A helical minibinder for an SH3b domain-containing protein from Orenia metallireducens

The starting design was a helical minibinder of 79 residues that laid its first two helices across a surface made mostly of strands on the target, an SH3b domain-containing protein from Orenia metallireducens. Every structure and effect described here was predicted, and none comes from a binding measurement.

Target sequence: MLTLTAWAKQLFFIKVNQEKLRIEPNGRAIATLPKNTQVEIIGSTDKWIKVKVEGWISKESISNDLPDDKDEKIISPGFVYRAIKLRGNNGRINISGKLTNQTGKDYQLTTFIIRLYNNSGSPIGTSYIHINNFANNQTKPFNVTTAGYLSQVDDYSIEFEGGI

Starting binder sequence: DEEKVAFYKKLIEIIRFIAREAKGGPEPVREPALQEAKFFQSFAQRQMAQPENNSAEGLRLLDQIESEARALERMVRAQ

Backbone model:
């Protein structure tokens, strides 16, 4: 009698050389899956599938089990951003998010630069964030727009340009 | 005050970058450029309204920021 355990499931495989695994449909890439990577389909939309990949990683590659502020990134000299969303419409890319001032300093004005990059690492868009009266430990939302097409965006960066 | 001066110089570089991108550019580039020009004019005017908070060099740079931001606005509107 053949026992059908882990091998009875229908297997799916990545058929292109480098498929990006994304945090959400058409969202920021979180990993790249090589051709022939085995995946389990756990959900779908019209144009996207949600997958699970099983494997092993080095123990030293993970942090403690503390909650991860996944979308939280640090900008020198002590600003933090999170909840970044990019939305495309008619040749414009809208970029929104939240910034927190953890520098220990109150600012009358701070200016940040957002750069968008394609999958070749080339810059394809630039926008600026200006935040007035940015007190230490304050969180403020931002919403800015640049020219471009969201389908071409692979990554972004946010850097502090300066403030007073 | 050196930090303010350095920041104002950075803002001038940003205005000039925006102007280069907006010259002859399509509508999605022009509207953000106009908003930036208005922002820089307003910022410079507010800072110059309280001149005691800036050095002489800082005030000259603020005047330059206002002037270059006005030029950017005029260029964008003329297109």
């Amino acid at each position: 009698m053949l026992t059908l355990t882990a091998w009875a499931k229908q297997l799916f495989f990545i058929k292109v050389n480098q498929e990006k695994l994304r945090i959400e449909p058409n969202g920021r890439a979180i990993a790249t899956l090589p051709k022939n990577t085995q995946v389990e389909i756990i959900g779908s939309t019209d144009k996207w599938i949600k997958v699970k990949v099983e494997g092993w990683i080095s123990k030293e590659s993970i942090s403690n089990d503390l909650p991860d502020d996944k979308d939280e990134k640090i900008i020198s000299p002590g600003f933090v951003y999170r909840a970044i969303k990019l939305r495309g419409n008619n040749g414009r890319i809208n970029i929104s998010g939240k910034l927190t001032n953890q520098t220990g300093k109150d600012y009358q004005l701070t200016t940040f630069i957002i750069r968008l990059y394609n999958n070749s690492g080339s810059p394809i868009g630039t926008s600026y964030i200006h935040i007035n009266n940015f007190a230490n430990n304050q969180t403020k939302p931002f919403n800015v727009t640049t020219a471009g097409y969201l389908s071409q965006v692979d990554d972004y960066s946010i850097e502090f340009e300066g403030g007073i | 005050d050196e930090e303010k001066v350095a920041f104002y110089k950075k803002l001038i570089e940003i205005i000039r970058f925006i102007a280069r991108e907006a010259k002859g550019g399509p509508e999605p580039v022009r509207e953000p450029a106009l908003q930036e020009a208005k922002f820089f004019q307003s910022f410079a005017q507010r800072q110059m309204a309280q001149p005691e908070n800036n050095s002489a060099e800082g005030l000259r740079l603020l005047d330059q920021i206002e002037s270059e931001a006005r030029a950017l606005e005029r260029m964008v509107r003329a297109q």

On the binder's first helix, K4, F7 and Y8 gathered around target I164, while I14, F17 and I18 lay against target Y128. The second helix set F39, F40 and F43 over target L109 and H130, with P28 near target R92. Binder E3, E27, E36 and Q47 added polar contacts. Each design was built on, and compared with, the best one so far, called the template.

1. Q47N shortened a side chain on the second helix that hydrogen-bonded to target Q108. No real change in binding was expected, and the template stayed. Asparagine made the same hydrogen bond, so either amide seemed able to reach.

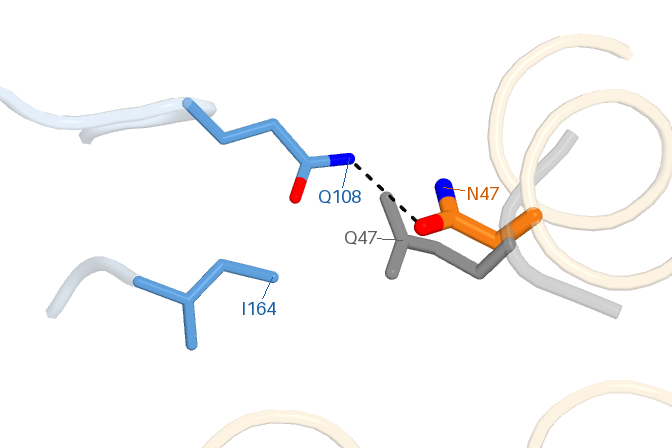
Q47N beside target Q108 and I164, with the old side chain in gray, the new one in orange and target residues in blue. In every panel, a dashed line is a polar contact in that particular model; the description keeps to bonds found in a majority of the models.

2. E36Y, F39Y and R46Q came together on the second helix. E36 had hydrogen-bonded to target H130, F39 had rested on target L109 and H130, and R46 had grazed target N132. This design was expected to be a far weaker binder. It could not be placed reliably on the target, so its contacts are unknown. Two tyrosines may have crowded H130, but no single edit can be blamed.

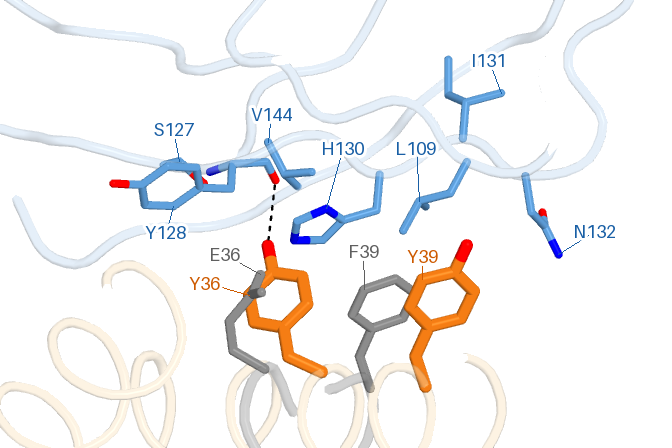
E36Y and F39Y with target residues including L109, Y128, H130 and N132.

3. P32V and G58E were combined with Q47N. P32 had brushed target T145, Q47 had bonded to target Q108, and G58, on the third helix, had no lasting target contact. The result was expected to be a stronger binder and became the template, carrying all three edits forward. V32 lightly touched T145 and T146, neither N47 nor E58 held a contact, and binder E31 gained a salt bridge to target R92. Replacing proline and glycine may have steadied the helices, though the credit cannot be assigned to either.

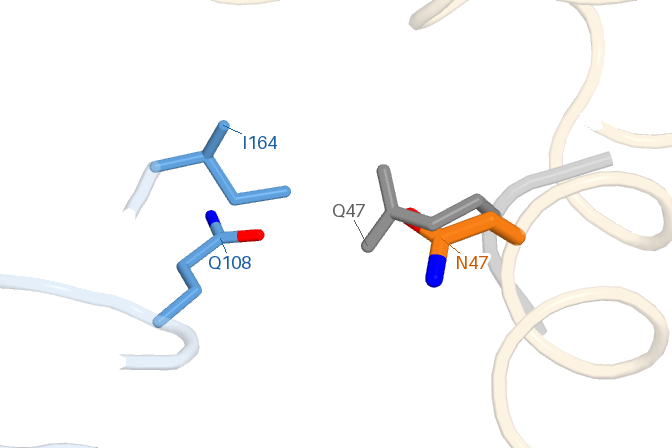
Q47N near target Q108 and I164.

4. Y8A, K10A and F17N trimmed the first helix. In the template, Y8 leaned on target I164, K10 formed a salt bridge with target E161, and F17 covered target T126. A weaker binder was expected from the combination. A8 lost contact, A10 touched E161 without any charge to offer, and N17 only skimmed target Y128. Losing two aromatic surfaces and an ion pair at once plausibly explains the decline.

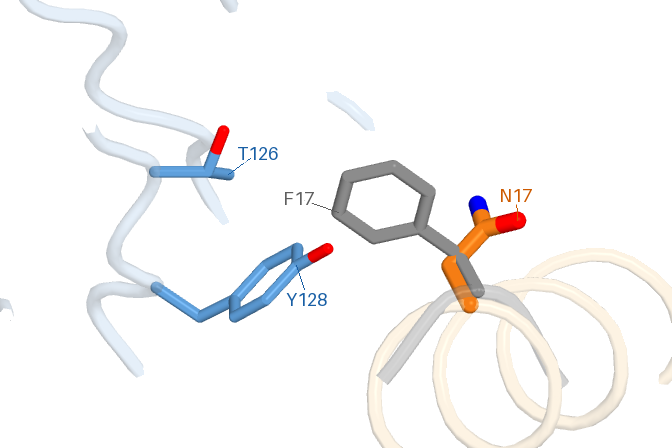
F17N beside target T126 and Y128.

5. K10Y, E31Q and V32S replaced the binder's salt-bridge partners for target E161 and R92, along with the valine near target T145 and T146. The prediction was for a much weaker binder. Y10 lay against E161 and hydrogen-bonded to it, while Q31 and S32 only grazed R92 and T145, respectively. Neutral polar groups may be poor substitutes for the charge pairs, although the serine, which favors helices only weakly, could also have contributed.

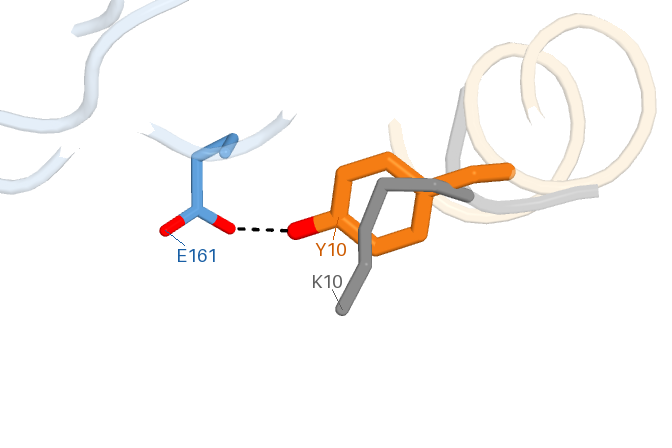
K10Y next to target E161.

6. V29A reduced a side chain on the second helix that just reached target A147. This design was expected to be a stronger binder, and it took over as the template. Alanine kept the same faint contact, so the contacts do not explain the gain. It suits a helix better than the branched valine, and its small size may let this end sit more comfortably.

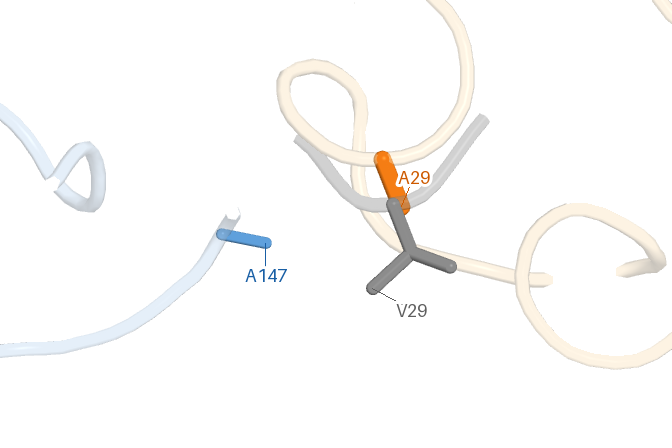
V29A opposite target A147.

7. I14K put a charge where the first helix had rested an isoleucine on target Y128. A far weaker binder was the expected result. The lysine still lay along Y128 and formed a salt bridge with target E161, but the interface shifted. Binder V32 and E36 gained contact with Y128, and E3 with target I164, while F7 lost target T111 and G162, and Y8 lost I164. The new ion pair apparently could not repay the disturbed hydrophobic packing.

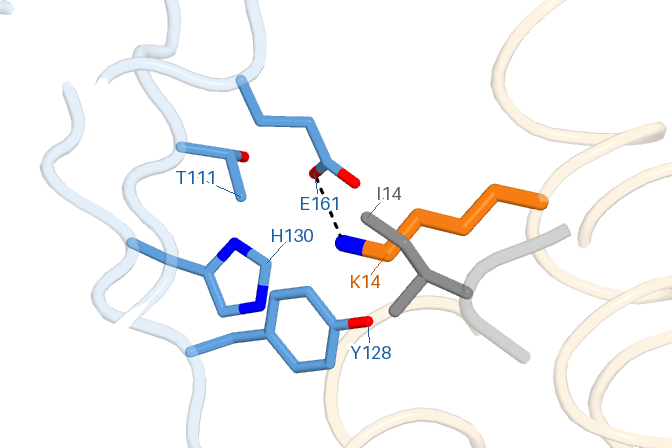
I14K among target T111, Y128, H130 and E161.

8. P28A removed a proline on the second helix that nestled against target G91, R92 and A147. Predicted binding was about the same, and the template was kept. Alanine gave up G91 but held R92 and A147, suggesting that a small nonpolar residue suffices here.

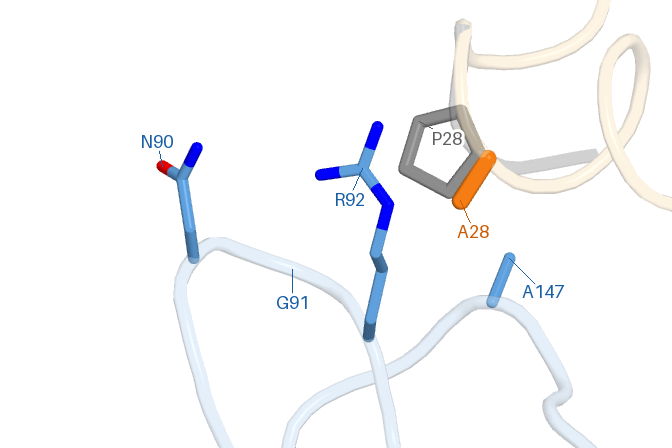
P28A with target N90, G91, R92 and A147.

9. N47L exchanged an amide, which in the current template hydrogen-bonded to target Q108, for a hydrocarbon side chain. The design was expected to be neither a stronger nor a weaker binder. Leucine only brushed Q108 and target I164, so the hydrogen bond was probably worth little.

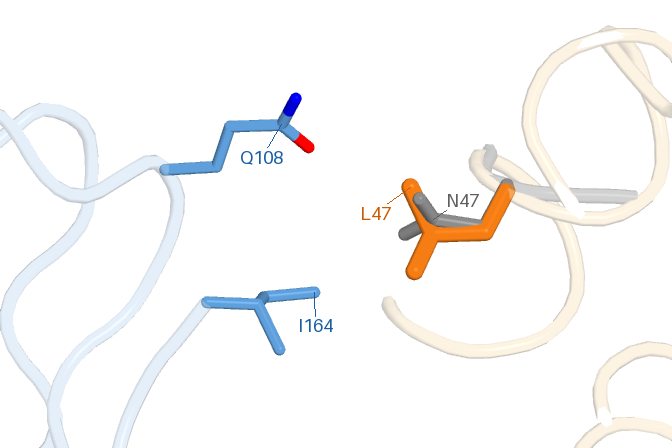
N47L near target Q108 and I164.

10. R46K kept the positive charge at a binder position that grazed target N132. Expected binding hardly moved. Lysine made no persistent contact with the target, which fits a peripheral role for the arginine.

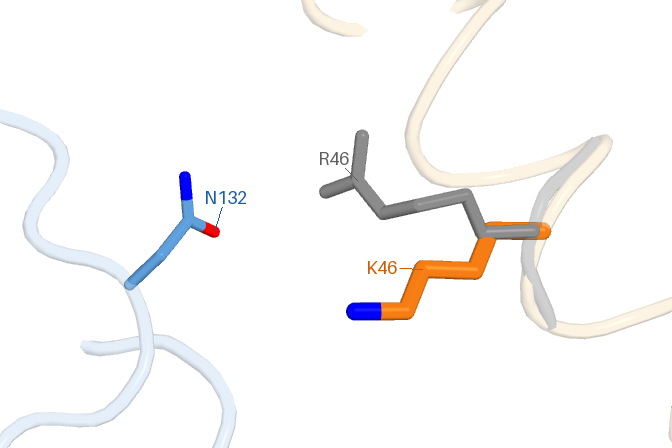
R46K and target N132.

11. E27D, F43L and N47F all fell on the second helix. E27 by now only skimmed target R92, F43 lay on target L109 and I164, and N47 bonded to target Q108. The design was predicted to bind about as well as the template, which remained in place. D27 lost contact, L43 kept only L109, F47 settled on I164, and binder R46 gained a hydrogen bond to target N132. The ring at 47 may have made up for the one lost at 43, so F43 was not shown to be dispensable.

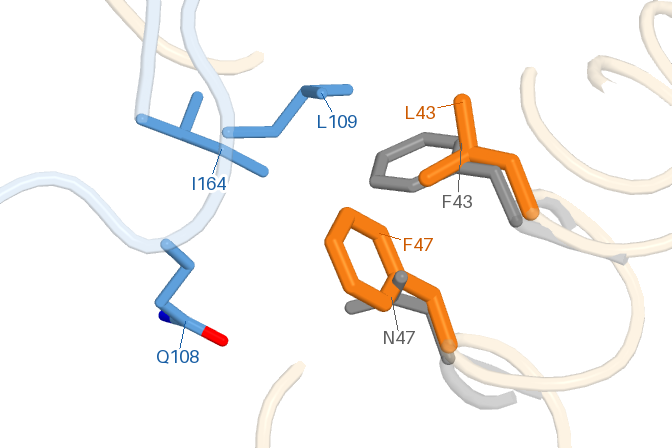
F43L and N47F with target Q108, L109 and I164.

12. F7L was joined by E27D and E31K. F7 had fitted among target L109, T111, G162, G163 and I164, while E27 grazed target R92 and E31 formed a salt bridge with it. Together the edits were expected to give a much weaker binder. L7 missed T111, D27 made no contact, and K31 brought a positive charge close to R92. Binder F43 also lost I164, although K10 gained a hydrogen bond to the backbone of target E161 and V32 pressed on target T145. Charge repulsion and poorer packing probably both counted.

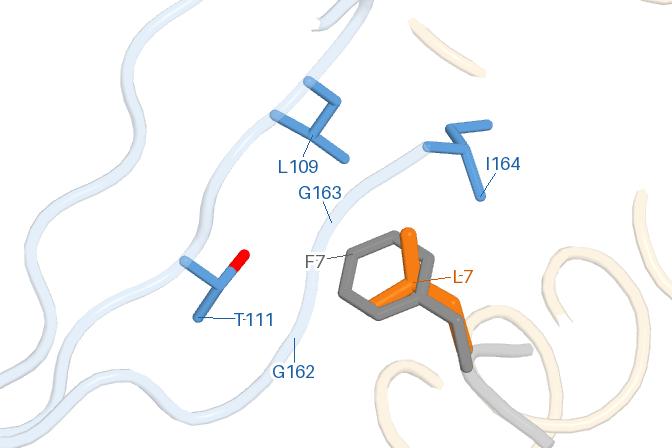
F7L among target L109, T111, G162, G163 and I164.

13. E3Y, F7I and F17Y altered the first helix, where E3 paired with target K105, F7 spanned the patch from target L109 to I164, and F17 covered target T126 and Y128. Here a far weaker binder was expected. Y3 traded the salt bridge for a hydrogen bond to the backbone of target G163, and I7 retained only G162 and I164. Y17 kept its packing and added a hydrogen bond to T126. The reduced reach at position 7 is a likely cause, but it was not tested alone.

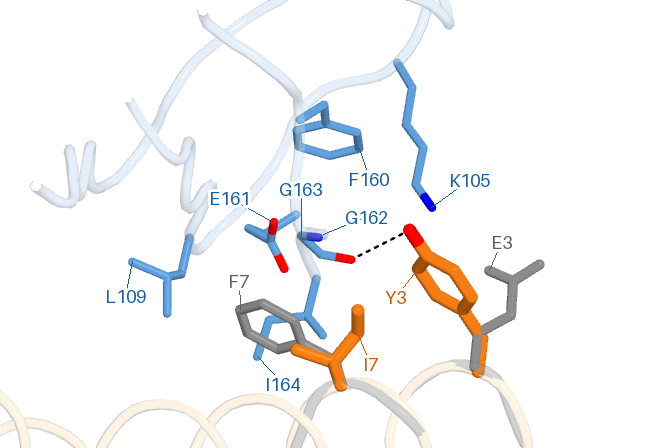
F7I and E3Y with target residues including K105, L109, G162, G163 and I164.

14. A29E lengthened the binder residue that lightly touched target A147. It was expected to make a weaker binder. Glutamate lay more fully against A147, but a methyl group offers a carboxylate no partner. Since alanine also outdid valine, this position appears to prefer a small side chain.

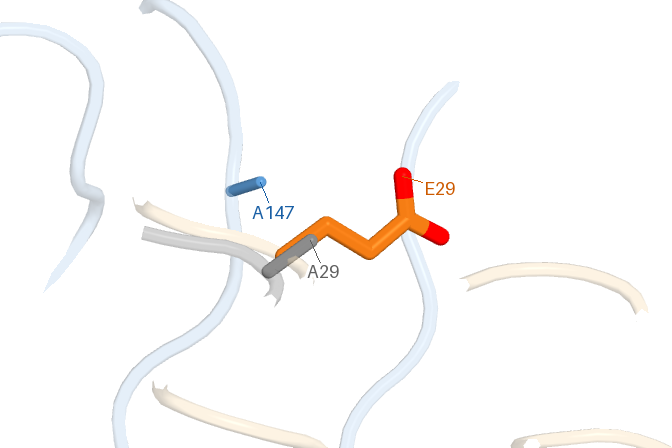
A29E opposite target A147.

15. F7L on its own removed the ring that contacted target L109, T111 and G162 through I164. The expectation was a weaker binder. Leucine held the stretch from G162 to I164 but lost L109 and T111, suggesting that it was too short to span the patch. The drop was smaller than in design 12, so the other edits there probably added to the loss.

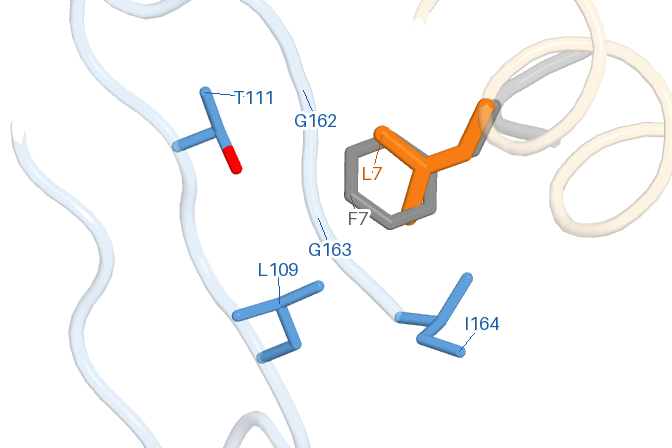
F7L with target L109, T111, G162, G163 and I164.

16. E3Q neutralized the binder's salt-bridge partner for target K105. Binding was expected to be essentially unchanged. Glutamine hydrogen-bonded to K105 instead, so a polar partner seemed enough at this loop.

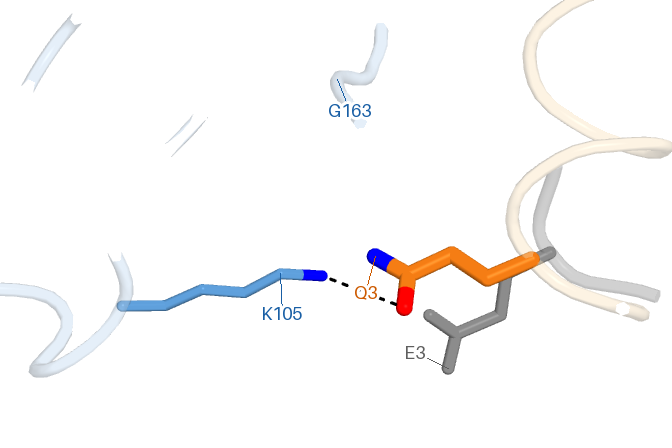
E3Q near target K105 and G163.

17. F7W enlarged the ring seated among target L109, T111 and G162 through I164. This design was expected to be a far weaker binder. Tryptophan kept most of that patch and hydrogen-bonded to the G162 backbone, but missed T111. Binder E3 also lost its salt bridge to target K105, and F17 lost target Y128. The larger ring probably displaced the first helix, which suggests that shape mattered here more than hydrophobic bulk.

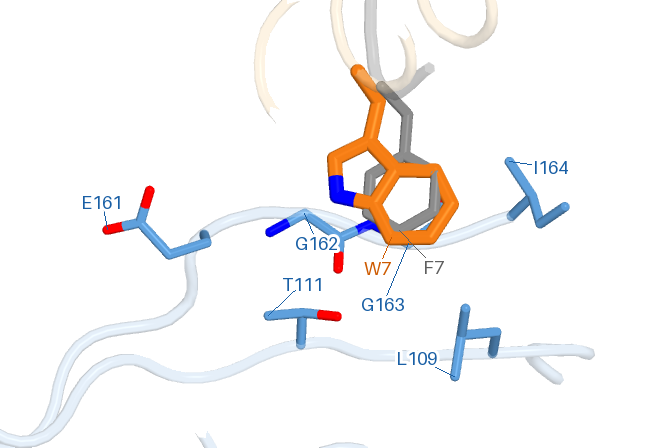
F7W among target L109, T111, E161, G162, G163 and I164.

The best design overall was design 6, carrying V29A, P32V, Q47N and G58E. It was expected to be a far stronger binder than the starting design, and its interface was modelled with confidence.

Final binder sequence: DEEKVAFYKKLIEIIRFIAREAKGGPEPAREVALQEAKFFQSFAQRNMAQPENNSAEELRLLDQIESEARALERMVRAQ

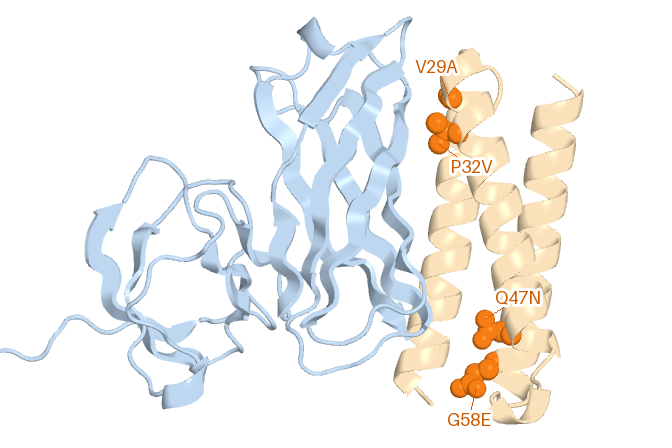
The whole final complex, with the target in pale blue, the binder in pale orange and the side chains that differ from the start as orange spheres.

For this target, the predictions favor phenylalanine at binder position 7, spanning target L109, T111 and G162 through I164. Every replacement lost T111, and both a smaller and a larger side chain fared worse alone. They also favor isoleucine over lysine at 14, against target Y128, and a small residue such as alanine at 29, facing target A147.

With less certainty, because these were only edited in groups, they favor keeping Y8 and F43 by target I164, F17 by target T126 and Y128, E36 and F39 by target H130, and the salt bridges from K10 to target E161 and from E31 to target R92. Replacing proline at 32 and glycine at 58 may also help. Positions 3, 28, 46 and 47 tolerated the substitutions tried. The predictions argue against a positive charge beside R92, a charged residue at 14 or 29 like those tried, and any new polar contact gained at the cost of the first helix's packing.